# Fitting a helical minibinder to SecB

On one strand of the bacterial protein-export chaperone SecB, a glutamate sat ringed by arginines from a 74-residue minibinder. That starting design lay across the target's strands and reached its neighbouring helices.

Target sequence: MTDQTANGAEAVDTAATEQQFVIQKIYLKDVSFESPQTPDIFVSDEWSPEINVQVANNARPLGEGVYETALTITATASQKDETIYLAEVQYAGIFTIVGFDDASVQQVLGAYCPNIIQPYIRETISDLVMKGGFPQLVLQPINFDQLFAQHAQEQAEASVSRPQ

Starting binder: RRRRRLERRRRELEENRRQAEEAAEAGNAPMVELYLYLYMQVAEMLDDDDDDDDYDYYADAEVVAAEILIRLYQ

In silico complex, binder last:
Amino acid sequence: MTDQTANGAEAVDTAATEQQFVIQKIYLKDVSFESPQTPDIFVSDEWSPEINVQVANNARPLGEGVYETALTITATASQKDETIYLAEVQYAGIFTIVGFDDASVQQVLGAYCPNIIQPYIRETISDLVMKGGFPQLVLQPINFDQLFAQHAQEQAEASVSRPQ
Amino acid sequence: RRRRRLERRRRELEENRRQAEEAAEAGNAPMVELYLYLYMQVAEMLDDDDDDDDYDYYADAEVVAAEILIRLYQ
Repeated sequence: MTDQTANGAEAVDTAATEQQFVIQKIYLKDVSFESPQTPDIFVSDEWSPEINVQVANNARPLGEGVYETALTITATASQKDETIYLAEVQYAGIFTIVGFDDASVQQVLGAYCPNIIQPYIRETISDLVMKGGFPQLVLQPINFDQLFAQHAQEQAEASVSRPQ
Repeated sequence: RRRRRLERRRRELEENRRQAEEAAEAGNAPMVELYLYLYMQVAEMLDDDDDDDDYDYYADAEVVAAEILIRLYQ
């Protein structure tokens, strides 16, 4: 038995083990709920709002492969061009992402981490709307892999396009 | 409350730009693409929420993004 197998196995095992993805914490970072038409909206016979959902995420390096990923979702219900309610939630996670190449870190931060956070923020939005006295709102899942891929495609098209 | 949300989003916009510039100086194309993606998302949210019609966050962000990409690829 050669030392190469033991050293190679240890080096390979150490390199494979040195790839780490760890969820260190998941937490509510910010919450806002407004319903400017209450109580009158509750006695109105009209309820056919349009729901607009906006999403943004953020990734802040904290050093040594540790990042905060924050996901912000804003749900706005409007009727007759007037806001019925606005619910905005920012949820975040702290993740250790070590031993990955830059392309992998890009995918982890751009899609994987937001996908992990998403159920928490969607449930919180639904809970806020219900506590506001309005019919249940269930947000559709967001495909962050597609969003990131769509941005890369749009960026490639813009780089070959003529300005405005 | 709206004011606090706008201040937070402006801060996030500046942070994403800074991270993209640092990644570009390091020649780290994947991280430049990530932070520009995040940058454009926040700019879009700012345009929808900000009542200041004189400032187009998304249009300004597109110019900044193009400049950062030029520096990355030289």

The glutamate was SecB's E88. Each round mutated the template, meaning the best binder so far. All structures and binding changes came from a model's predictions, and none was measured.

## The strands and their flanking helices

In round 1, R9A, N28S and L38F sharply reduced predicted binding. The template's R9 had bonded to SecB's T74 and E88, N28 to target D102, and L38 had rested against target N57, N58 and A59. The model could not place the variant reliably, so the cause stayed unclear.

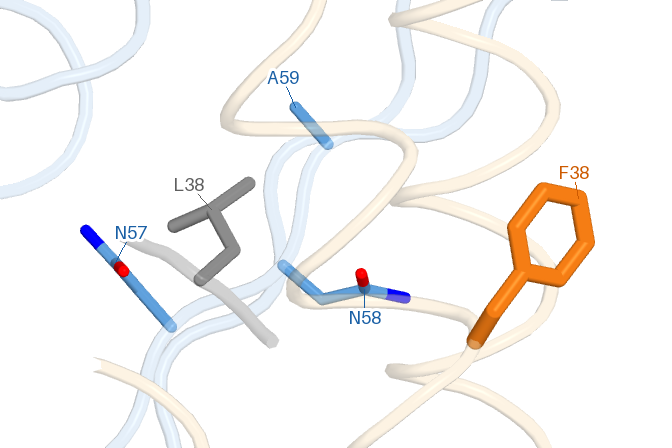
L38F overlaid on the template's pose, with the old side chain gray, the new one orange and SecB's N57, N58 and A59 blue. Dashes in these pictures mark polar contacts in a single prediction; the text goes by what most predictions agree on, which may be fewer bonds.

Round 2's V42L and D49P were predicted to be neutral. The longer leucine reached SecB's A56, and proline removed a negative charge near target E88. Binder D48 lost its hold on target Q54, however, perhaps offsetting those gains.

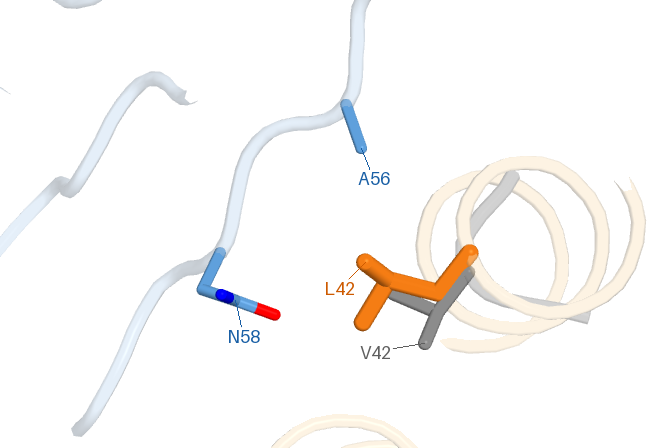
V42L beside SecB's A56 and N58.

M31T and Y35F made round 3's variant far less likely to bind, by the model. M31 had touched SecB's V105, while Y35 had hydrogen-bonded to the backbone of target A59. Threonine is shorter and phenylalanine lacks the hydroxyl, but without a dependable pose neither could be blamed.

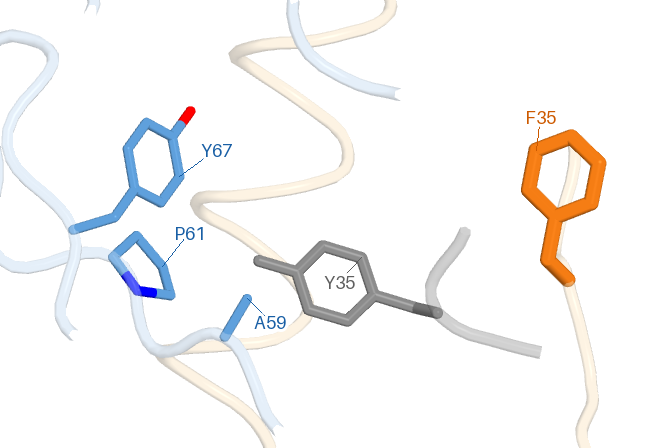
Y35F overlaid on the template's pose, near SecB's A59, P61 and Y67.

Round 4 combined N16L, N28D and M45F, leaving predicted binding unchanged. F45 covered the same SecB patch as methionine, Q54 to A56 plus T72. L16 and D28 stayed against target N58 and D102, respectively, without their hydrogen bonds. Binder Y35 also let go of target A59, at no evident net cost.

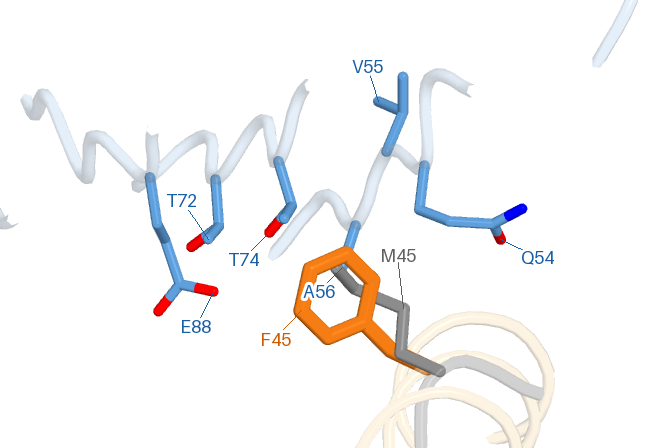
M45F among SecB's Q54, V55, A56 and T72.

In round 5, Y35L and D49S were predicted to be strongly deleterious. L35 hardly reached SecB's A59, and binder M31 slipped off target V105. Since replacing D49 had been tolerated earlier, suspicion fell on Y35L, although round 4 suggested that losing the A59 contact was not the whole explanation.

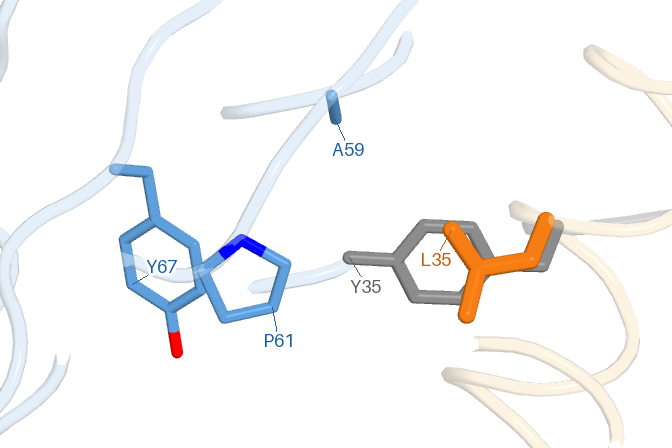
Y35L near SecB's A59, P61 and Y67.

Predicted binding held steady with R1Q and Y37L in round 6. Q1 gained a hydrogen bond to SecB's S32, while L37 kept target F148 and H151 but lost L147. An aromatic ring seemed dispensable there. The starting design remained the template.

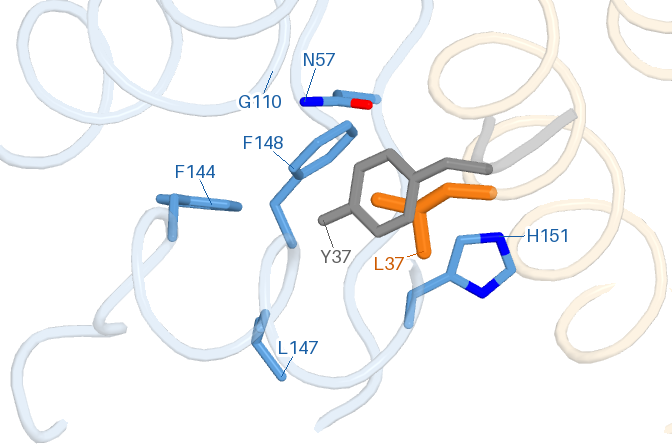
Y37L facing SecB's L147, F148 and H151.

## Around SecB's A59, R60 and H151

Round 7's L38Q and M40R improved predicted binding, and both entered the template. Q38 preserved leucine's packing and added a hydrogen bond to the backbone of SecB's A59, which binder Y35 relinquished. Where M40 had only grazed target H151, R40 hydrogen-bonded to it and to Q155. Long polar side chains plausibly suited these polar partners, though their contributions were not separated.

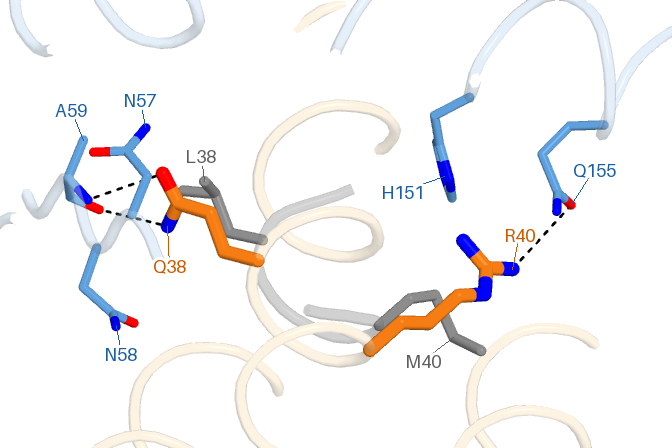
L38Q and M40R with SecB's N57, N58, A59, H151 and Q155.

R5Y, E15L and D48H gave a much poorer predicted binder in round 8. Y5 still touched SecB's E88 but gave up arginine's salt bridge to target E34 and its contact with L86. L15 settled against target R60, and H48 bonded to target N52. Losing a positive charge beside acidic strands was one plausible cause.

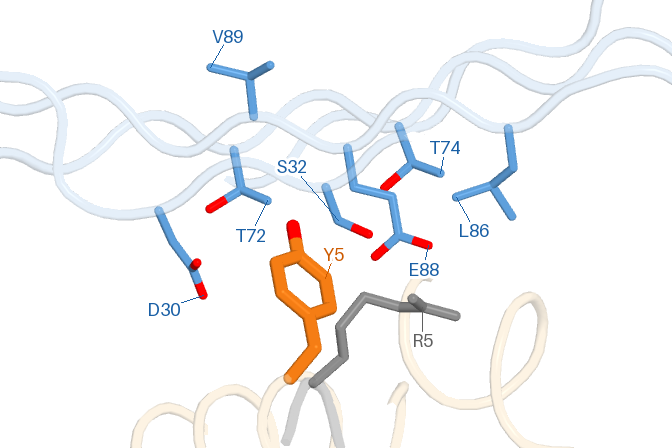
R5Y near SecB's D30, S32, L86 and E88.

Round 9's L34V and R40F were expected to reduce affinity greatly. The shorter V34 touched SecB's Q106 instead of L109, while keeping F148. F40 lay against target H151 without arginine's hydrogen bonds. Either loss could have mattered.

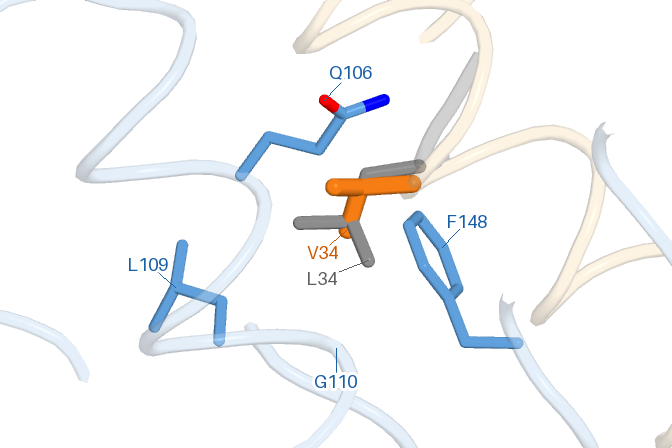
L34V among SecB's Q106, L109, G110 and F148.

Together, Q19L, Q38W and R40L were predicted to be neutral in round 10. L19 stayed on SecB's P61, W38 traded the backbone hydrogen bond for contact with target L109, and L40 made no lasting contact. Arginine's bonds thus looked dispensable, pointing toward L34V in round 9, unless the other mutations compensated here.

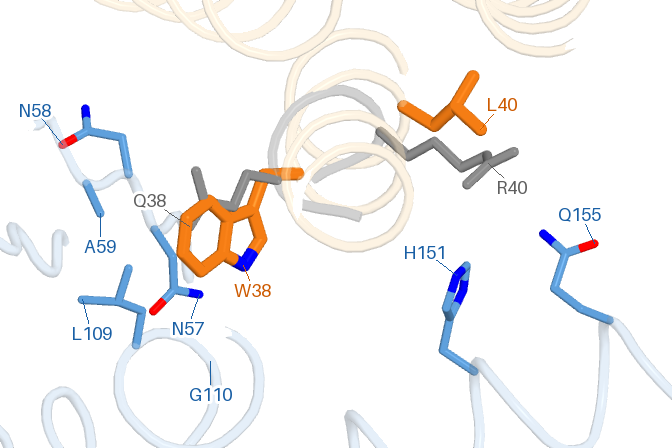
Q38W and R40L with SecB's N57, N58, A59, L109 and H151.

## The strand face from Q54 to E88

Round 11 paired Q19L with D48F and produced a better predicted binder, which became the template. D48 had engaged only SecB's Q54, whereas F48 spread across N52, Q54 and T76. L19 lay against target R60 as well as P61, and binder E15 gained a salt bridge to R60. Broader packing or the removal of aspartate's charge may have helped.

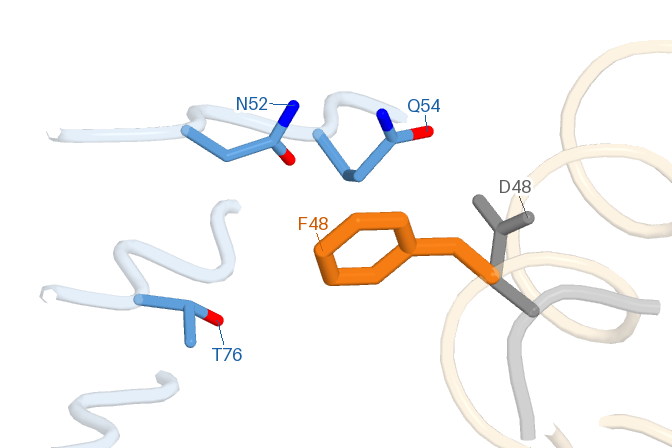
D48F against SecB's N52, Q54 and T76.

Predicted binding improved with R1G, R9Y and A66E in round 12, and all three were carried forward. Y9 replaced the salt bridge to SecB's E88 with a hydrogen bond and packing, and lost the bond to T74. G1 largely withdrew from target F33 and E34, while position 66 remained off the interface. These contacts did not clearly explain the gain.

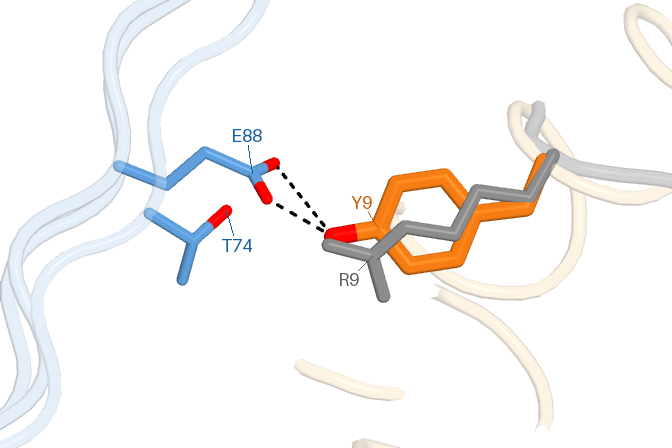
R9Y beside SecB's T74 and E88.

## Polar contacts across helices and strands

Round 13's N28S, E33D and F48S left the design about as likely to bind, by the model. S28 retained the hydrogen bond to SecB's D102. D33 kept the bond to target Q106 and added one to H151, while S48 exchanged the ring's broad packing for a bond to target Q54.

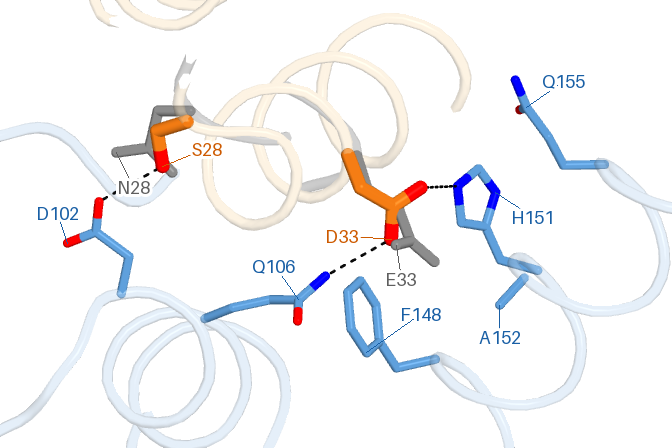
E33D and N28S with SecB's D102, Q106 and H151.

In round 14, R8P and Q38E were predicted to be severely deleterious. R8 had bridged SecB's D30 and E88, and Q38 had bonded to the backbone of target A59. No trustworthy pose emerged. Proline may have disrupted the first helix while removing its salt bridges, and glutamate lacks glutamine's hydrogen-bond donor.

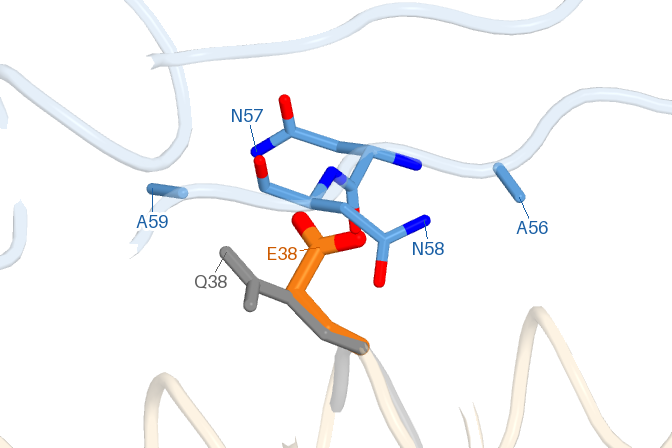
Q38E overlaid on the template's pose, beside SecB's A56, N57, N58 and A59.

Round 15 tried E33D and F48S alone, with no appreciable change in predicted binding. D33 again bonded to SecB's Q106 and H151, and S48 to target Q54. Comparison with round 13 suggested that N28S mattered little, making it an unlikely culprit in round 1.

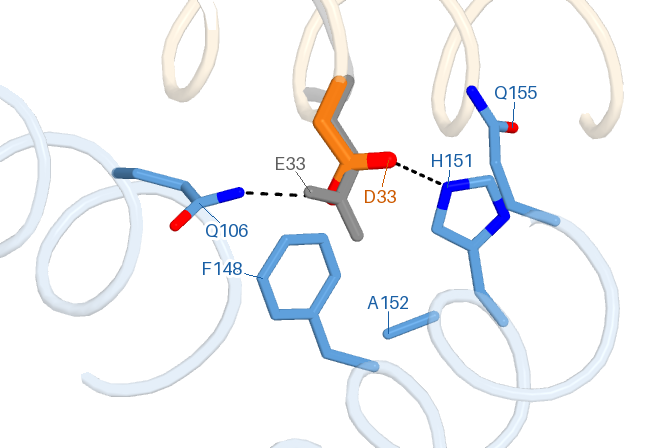
E33D near SecB's Q106, H151 and A152.

E44Q and F48W, in round 16, were expected to leave affinity about the same, and neither was kept. Position 44 only brushed SecB's Q54 before and after. W48 covered target N52 and Q54 and hydrogen-bonded to N52, but lost T76, so the larger ring brought no apparent advantage.

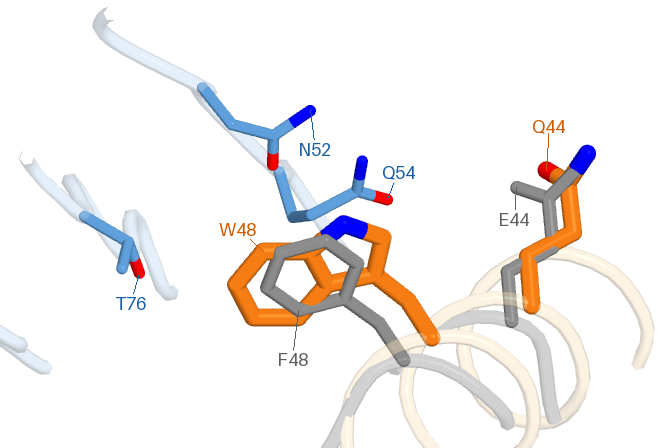
F48W and E44Q beside SecB's N52, Q54 and T76.

## The whole interface

The best design came from round 12 and was a far better predicted binder than the start. It carried R1G, R9Y, Q19L, L38Q, M40R, D48F and A66E.

Final binder: GRRRRLERYRRELEENRRLAEEAAEAGNAPMVELYLYQYRQVAEMLDFDDDDDDYDYYADAEVVAEEILIRLYQ

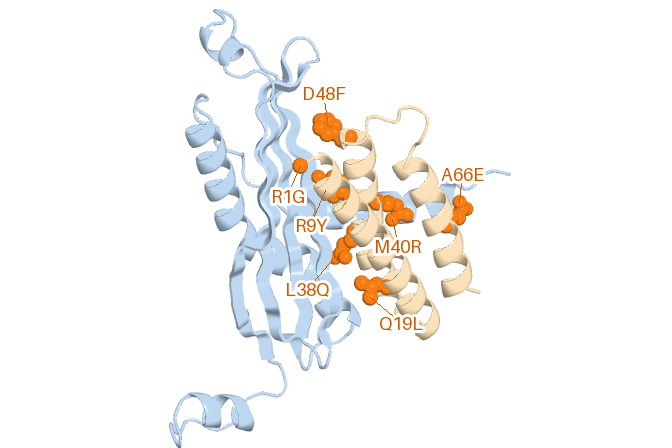
The final complex, with SecB pale blue, the binder pale orange and side chains changed from the start as orange spheres.

On the binder's first helix, the predictions favored arginines at 4, 5 and 8 facing SecB's acidic D30, E34 and E88. The best design also set Y9 against target E88 and L19 against target R60 and P61, although each arrived alongside other mutations.

On the second helix, they favored hydrophobic M31 and L34 against SecB's helices, tyrosine at 35, glutamines at 38 and 41 bonding to strand backbone, and a large nonpolar residue at 45. Arginine at 40 and phenylalanine at 48 accompanied predicted gains but appeared replaceable, as did Y37.

The changes to avoid, each seen only in combination, were removing R5 or R8, putting proline in the first helix, shortening M31 or L34, replacing Y35, placing an acid at 38, and pairing alanine at 9 with phenylalanine at 38.